A tyrosine on a helix of the target, a universal stress protein from an Actinomycetes bacterium, marked one side of the binding site, and an open β-strand edge marked the other. The binder was a 66-residue minibinder. All structures and binding effects described here came from computational prediction, not from experiment.

Target sequence: MYSTIAVGSDGSDTAAIAVRAAIDIASRYGAKLLILGAHESAAGASVMAASAGVAIPADPDWEQSLDREVAGDLQPLIDEAAAAGVQAELVVGSGPPAEVLCEVAESRNVDLLVVGSKGMKRKVLGSVPNTVTHKAPCSVLLVKTA

Starting binder sequence: QPADARPRRARVKVGDYGLYLPFNEPLKPGQEDWEEIKSAADLRRKFPADSGDREAALRLMRDLAQ

Predicted complex (target, then binder):
Amino acid sequence: MYSTIAVGSDGSDTAAIAVRAAIDIASRYGAKLLILGAHESAAGASVMAASAGVAIPADPDWEQSLDREVAGDLQPLIDEAAAAGVQAELVVGSGPPAEVLCEVAESRNVDLLVVGSKGMKRKVLGSVPNTVTHKAPCSVLLVKTA
Amino acid sequence: QPADARPRRARVKVGDYGLYLPFNEPLKPGQEDWEEIKSAADLRRKFPADSGDREAALRLMRDLAQ
Repeated sequence: MYSTIAVGSDGSDTAAIAVRAAIDIASRYGAKLLILGAHESAAGASVMAASAGVAIPADPDWEQSLDREVAGDLQPLIDEAAAAGVQAELVVGSGPPAEVLCEVAESRNVDLLVVGSKGMKRKVLGSVPNTVTHKAPCSVLLVKTA
Repeated sequence: QPADARPRRARVKVGDYGLYLPFNEPLKPGQEDWEEIKSAADLRRKFPADSGDREAALRLMRDLAQ
């Protein structure tokens, strides 16, 4: 049976639908849950800022600040998992979301990767389900989020 | 034709859920790049017991249907 389940979230209310489904599944099977978040890398942000004519960030702590911000946004979901009796761990990655999800799924031996699909309001996540279903090293559960 | 380079897609849909099963099976020439699995018998036929977590997938989709 599934022993390690991961779910991707951008912190949105629509992504929380997929996270709650993952919590229920993990509770049902006694699996460990990983809640995955991603943010822009310092290099990626510098390229985008330069393309938009904006000053390039010089702060060497920029990625640590983003790590904390993503962790803070996702902490309520960790608390919700604990309330359901699920042992959850927060994992924050840097870079394109679909690559982060697949890299963590491989490195942590994830058995089931859960992502929200269709009806998500964020365009970045519009391409994530397609990439993950093609590249993930494990089974993928898409949860319709309306 | 690099059919073995293309990801193998098999999915089971129940309500608001779509389960995409192992992507390491080769895609044969002339096949569509996806296959809809509509029953437990079809899933067992497509994914023999020695090929992975088939029984986990069957249990999950049954539980999600209820």

In the starting model, binder residues 16 to 20 paired with target residues V140 to K144 through backbone hydrogen bonds. The binder's second helix placed A56, R59, L60 and D63 against the target's M1, Y2, I25, R28 and Y29. Each round was built on and compared with the best design so far, called the template.

## Round 1: position 18

Replacing G with I at position 18 left predicted affinity essentially unchanged. Both residues made the same backbone hydrogen bond to the target's L142, and the larger side chain added no steady packing. Binder P22 gained contact with target C138, but the replacement was not kept.

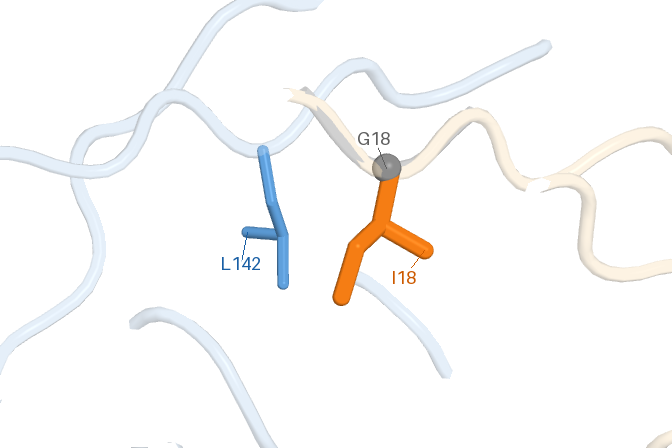
G to I at binder position 18 beside target L142, with the old side chain in gray, the new one in orange and target residues in blue. These views use one predicted model apiece and draw its polar contacts as dashes; some don't hold up in repeat predictions, and the text doesn't count them.

## Round 2: positions 21, 59 and 60

With L to F at position 21, R to E at position 59 and L to Y at position 60, predicted affinity fell sharply. The variant could not be placed reliably on the target. In the template, L21 only grazed target S139, whereas R59 lay against M1 and Y29, and L60 against Y2, I25 and Y29. Disturbing these helix contacts was a plausible cause, although the three effects could not be separated.

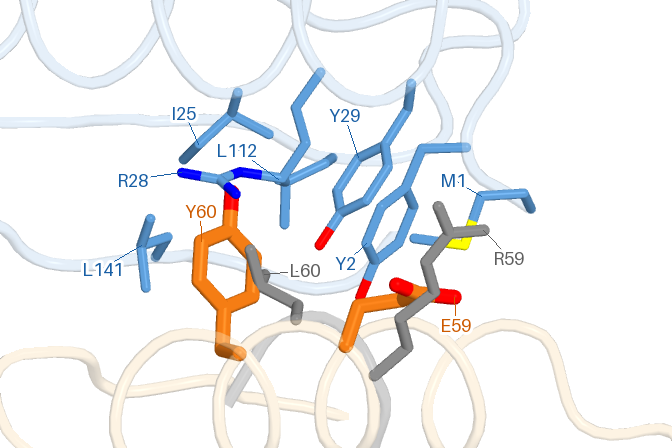
L to Y at position 60 and R to E at position 59, overlaid on the template's pose near target Y2, I25, R28 and Y29.

## Round 3: position 60

L to F at position 60 was predicted to be deleterious. The phenylalanine reached target L141 and made a backbone hydrogen bond to Y29, but gave up leucine's packing against Y2, I25 and Y29. Binder Y17 gained contact with target A21, while D63 stopped packing against R28. The rigid ring apparently fitted this hydrophobic patch less well than a branched aliphatic chain.

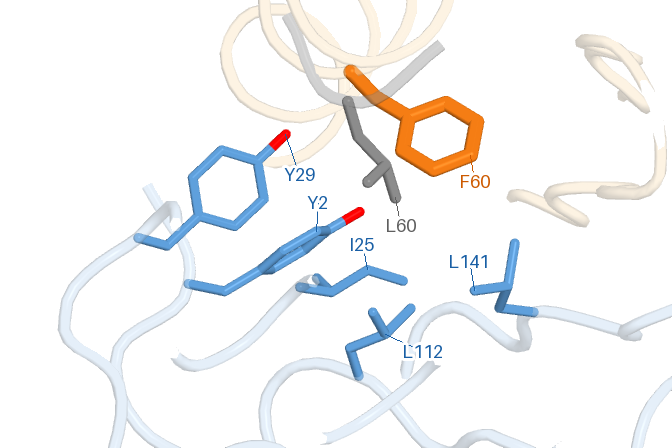
L to F at position 60 among target Y2, I25, Y29, L112 and L141.

## Round 4: positions 19, 20 and 56

L to E at position 19, Y to H at position 20 and A to V at position 56 were together predicted to be strongly deleterious. No dependable binding mode emerged. Binder L19 had covered target L141, Y20 had rested on T133 and L142, and A56 on M1 and Y2. A charge and a smaller polar ring probably suited the hydrophobic strand poorly, though valine may also have contributed.

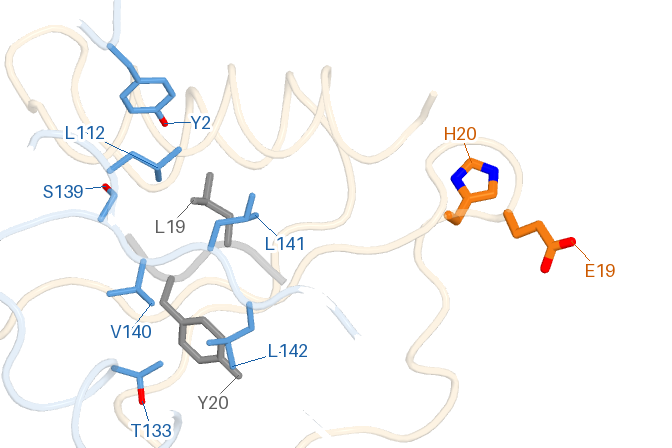
Y to H at position 20 and L to E at position 19, overlaid on the template's pose near target T133, V140, L141 and L142.

## Round 5: position 59

Exchanging R for Q at position 59 was predicted to be neutral. Glutamine lay against target M1 and Y29 as arginine had, suggesting that the positive charge was dispensable. Binder P22 and D63 added packing with target C138 and Y29, respectively, and the template stayed as it was.

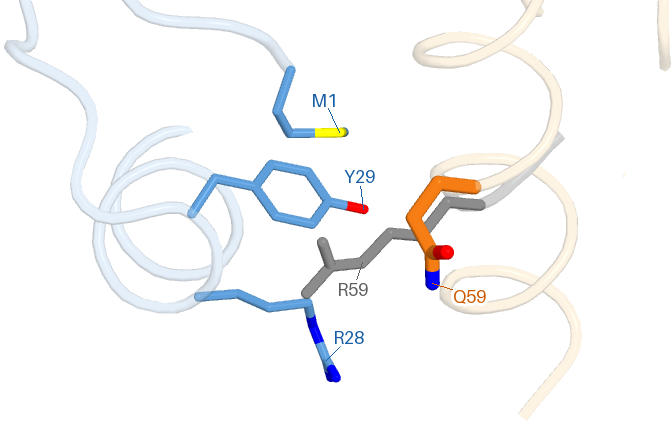
R to Q at position 59 beside target M1, R28 and Y29.

## Round 6: positions 7, 23 and 51

Predicted affinity held steady after P to R at position 7, F to Y at position 23 and S to D at position 51. None of these loop positions touched the target consistently, before or after. The only gain was binder P22 against target C138, and the replacements were set aside.

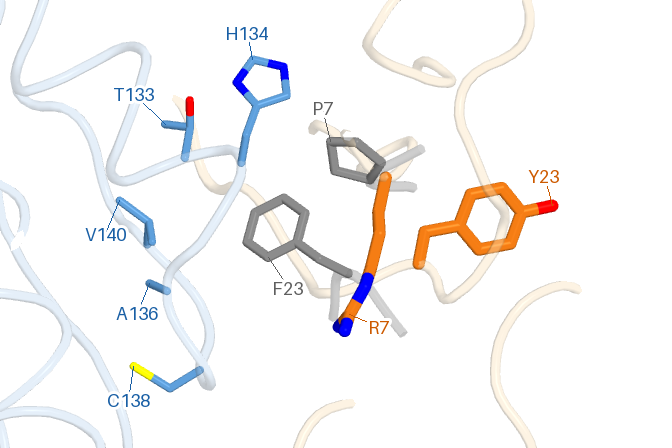
F to Y at position 23 and P to R at position 7 near target T133, H134, A136 and C138.

## Round 7: position 56

A to W at position 56 lowered predicted affinity. Tryptophan kept contact with target Y2 but not M1, and its helix neighbours lost packing too: R59 with M1, L60 with Y2, and D63 with R28. The bulky ring may have pushed the helix out of place, a cost that a new contact between binder W34 and target H134 did not offset.

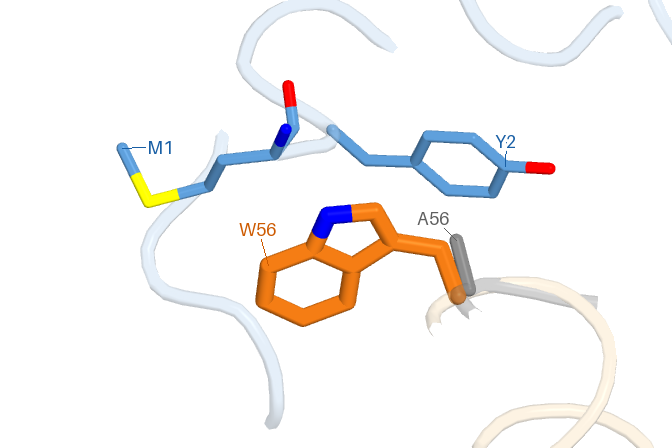
A to W at position 56 beside target M1 and Y2.

## Round 8: positions 18, 22 and 25

On combining G to I at position 18, P to L at position 22 and E to A at position 25, predicted affinity rose. Proline had only brushed target S139, whereas L22 formed a backbone hydrogen bond to it and packed against P137 and C138. Leucine has the backbone NH that proline lacks, which may have helped extend the strand pairing.

Binder I18 now packed against target L142, A25 made no steady contact, and A56 lost contact with M1. Since I18 alone had been neutral, L22 was a likely contributor, but it was not tested alone. This variant became the template.

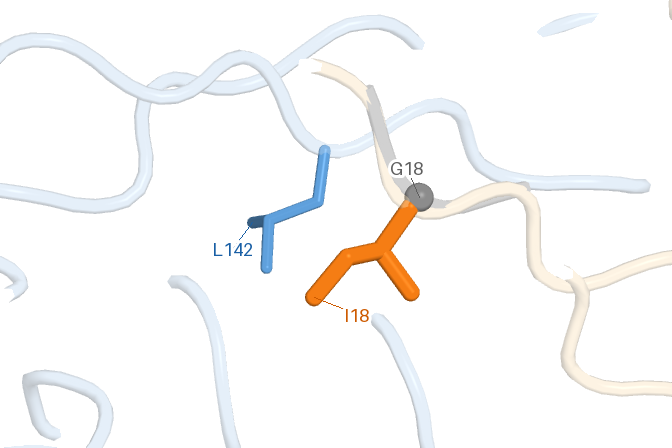
G to I at position 18 beside target L142.

## Round 9: position 7

P to R at position 7, made alone, was predicted to be beneficial. Arginine came just within reach of target P137, and binder R9 gained a hydrogen bond to the backbone of H134. Removing proline may have let the loop settle closer. The same replacement had been part of a neutral set in round 6, so its value may have depended on context. It was carried forward.

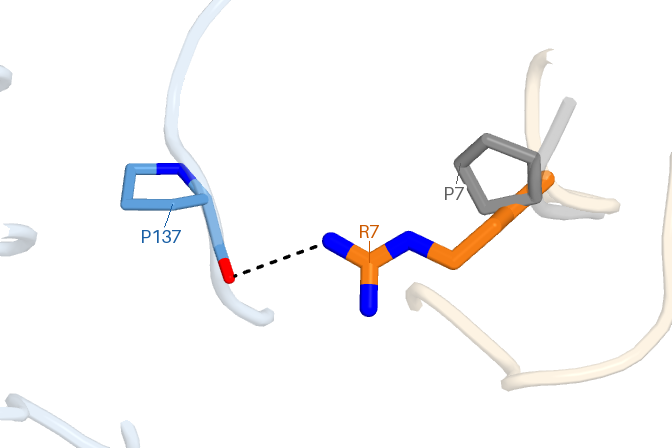
P to R at position 7 near target P137.

## Round 10: positions 13, 16 and 60

A steep fall in predicted affinity followed K to R at position 13, D to L at position 16 and L to F at position 60. The model found no convincing pose. Binder K13 had made no steady contact, D16 had paired with the backbone of target K144, and L60 had packed against Y2, Y29 and L112. F60 had already been unfavorable alone, and the other replacements may have deepened the loss.

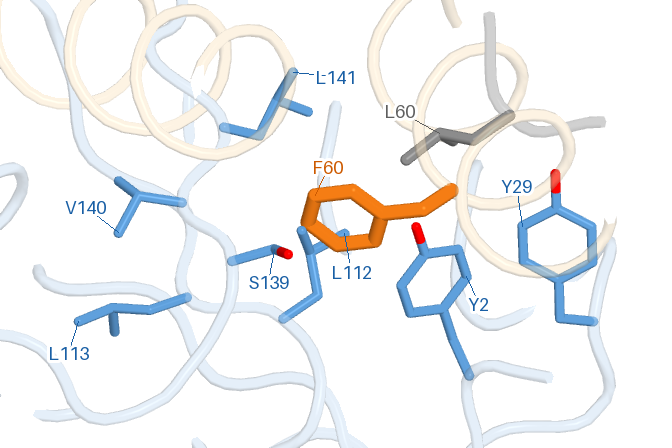
L to F at position 60, overlaid on the template's pose near target Y2, Y29, L112 and L141.

## Round 11: positions 22, 59 and 60

The set of L to F at position 22, R to M at position 59 and L to E at position 60 was predicted to be highly deleterious. The arrangement of the complex was uncertain. Glutamate would have put a charge where leucine met target Y2, Y29 and L112, a likely penalty. Effects of F22 beside target P137 and C138, or of M59 beside Y29, could not be excluded.

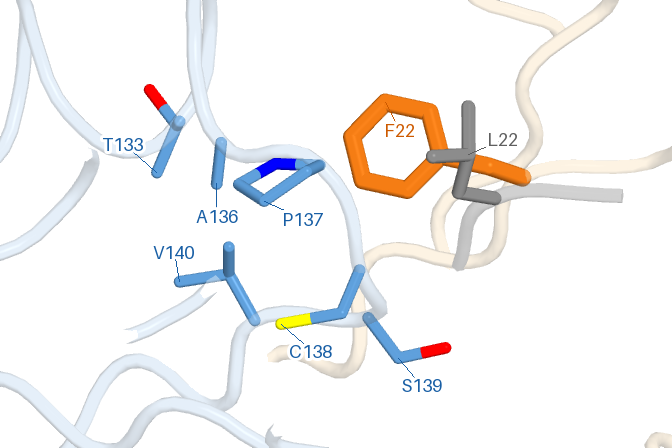
L to F at position 22 near target A136, P137, C138 and S139.

## Round 12: positions 22, 56 and 59

Predicted affinity fell with L to E at position 22, A to G at position 56 and R to Q at position 59. E22 merely skimmed the target loop, losing both the packing on P137 and C138 and the hydrogen bond to S139. G56 withdrew from target Y2 and may also have destabilized the helix. Q59 still met Y29 and had been neutral alone, which pointed to the other two replacements. New contacts of binder W34 with target H134, and L60 with I25, did not compensate.

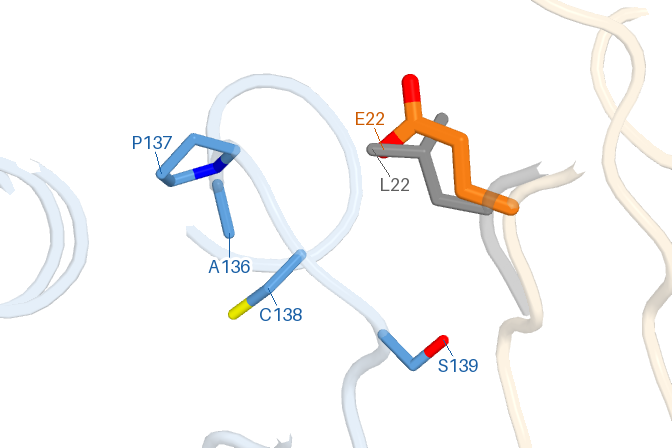
L to E at position 22 beside target A136, P137, C138 and S139.

## Round 13: positions 7, 17 and 34

R to K at position 7, Y to V at position 17 and W to H at position 34 jointly reduced predicted affinity. K7 lost the faint contact with target P137, while V17 still packed against L141 and V143. H34 gained packing on target H134 and a hydrogen bond to the T133 backbone, and binder R9 bonded to the A136 backbone. These contacts did not explain the decline, although smaller side chains may have buried less surface.

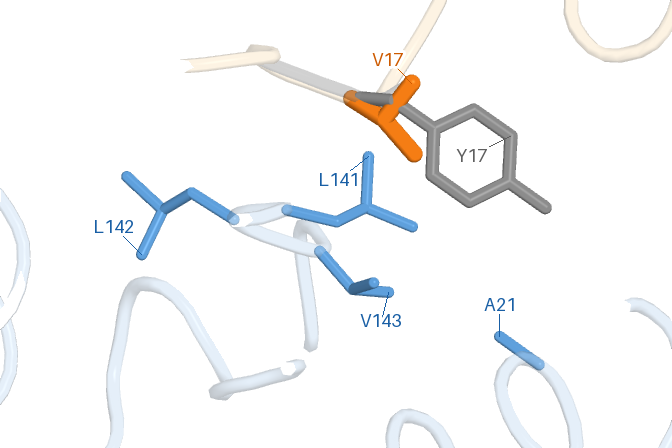
Y to V at position 17 near target A21, L141, L142 and V143.

## Round 14: position 64

Shortening L to A at position 64 caused a large drop in predicted affinity. Alanine no longer reached target L141. Binder L60 also lost its packing against Y2 and L112, and D63 its hydrogen bond to Y29. New contacts of binder Y17, A56 and R59 with target A21, M1 and the R28 backbone, respectively, did not make up for this. L64 therefore seemed to seat the helix as well as cover L141.

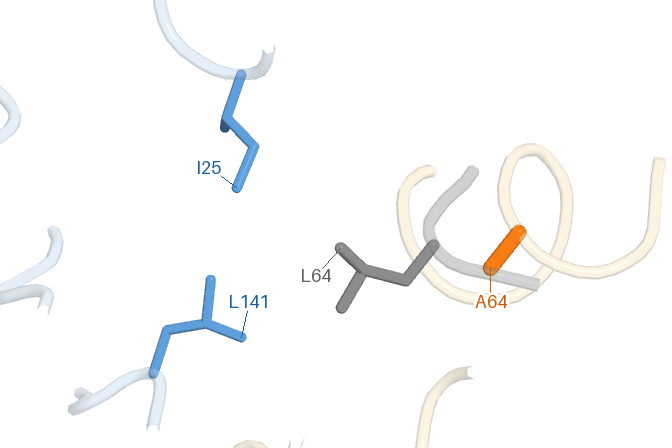
L to A at position 64 near target I25 and L141.

## Round 15: positions 4, 10 and 49

D to A at position 4, A to F at position 10 and A to E at position 49 raised predicted affinity. A4 lightly touched target A136 and P137, while F10 and E49 made no steady contact. Further away, binder L60 packed against target I25 and D63 formed a salt bridge with R28, although R9 lost its bond to the H134 backbone. The benefit was probably indirect and could not be assigned to one replacement. All three entered the template.

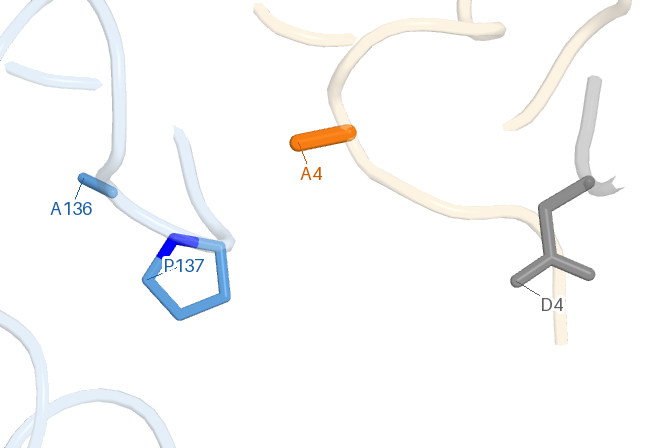
D to A at position 4 near target A136 and P137, with the old binder overlaid on the new pose.

## Round 16: positions 16, 57 and 60

Predicted affinity dropped markedly with D to Y at position 16, A to V at position 57 and L to Q at position 60. No trustworthy pose was obtained. Binder D16 had paired with target K144, A57 had just reached Y2, and L60 had packed among Y2, I25, Y29 and L112. A polar amide probably suited that patch poorly, consistent with the decline in every variant lacking L60, though its effect was not isolated.

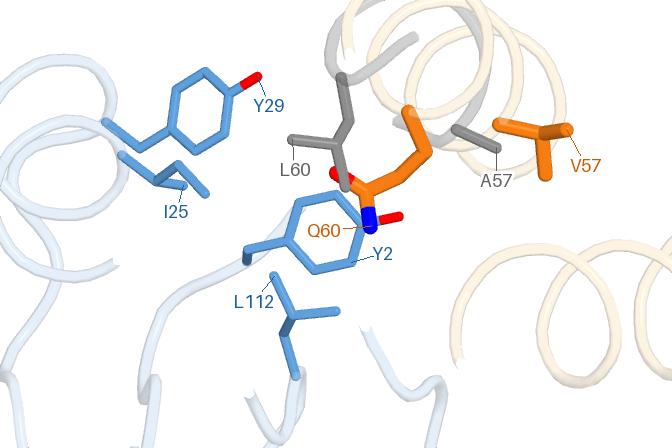
L to Q at position 60 and A to V at position 57, overlaid on the template's pose near target Y2, I25, Y29 and L112.

## Round 17: positions 7, 16 and 57

R to N at position 7, D to E at position 16 and A to S at position 57 were predicted to be deleterious in combination. N7 lacked the hydrogen bond that R7 had by then formed with the target's P137 backbone. E16 preserved the pairing with K144, and S57 still only grazed Y2. Contact with target I25 passed from binder L60 to L64. The lost hydrogen bond was one plausible cause.

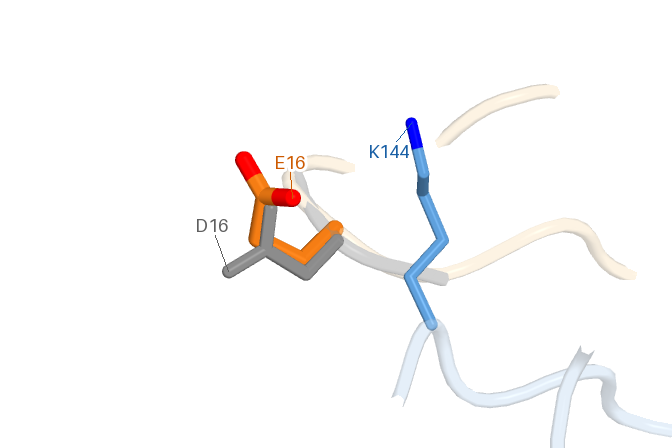
D to E at position 16 beside target K144.

## The final design

The best design was that of round 15, with a predicted affinity far above that of the starting binder and a confidently modelled interface. It carried the replacements A4, R7, F10, I18, L22, A25 and E49.

Final binder sequence: QPAAARRRRFRVKVGDYILYLLFNAPLKPGQEDWEEIKSAADLRRKFPEDSGDREAALRLMRDLAQ

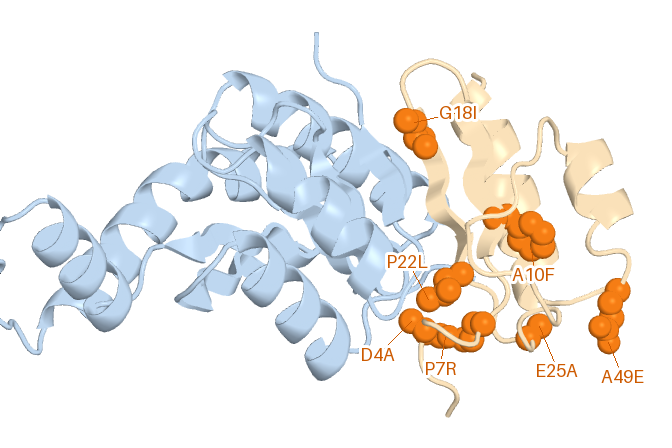
The final complex, with the target in pale blue, the binder in pale orange and side chains that differ from the start as orange spheres.

## What the predictions favored

The predictions favored a binder strand paired with the target's exposed edge, with D16, I18, Y20 and L22 bonding through their backbones to K144, L142, V140 and S139. Hydrophobic or aromatic side chains at binder positions 17, 19 and 20 covered target L141, V143, L142 and T133. The best designs had leucine at position 22, against target P137 and C138, and arginine at position 7, near P137.

On the binder helix, the predictions favored leucine at position 60, among target Y2, I25, Y29 and L112, and at position 64, over L141. A small alanine at position 56 fitted against target Y2, and aspartate at position 63 engaged R28 and Y29. Position 59 tolerated glutamine as well as arginine.

The clearest changes to avoid were a large aromatic ring at position 56 or 60 and a shortened side chain at position 64, each predicted to be deleterious alone. Charged or polar residues at positions 19, 22 and 60 also appeared unfavorable, although that evidence came only from combined replacements.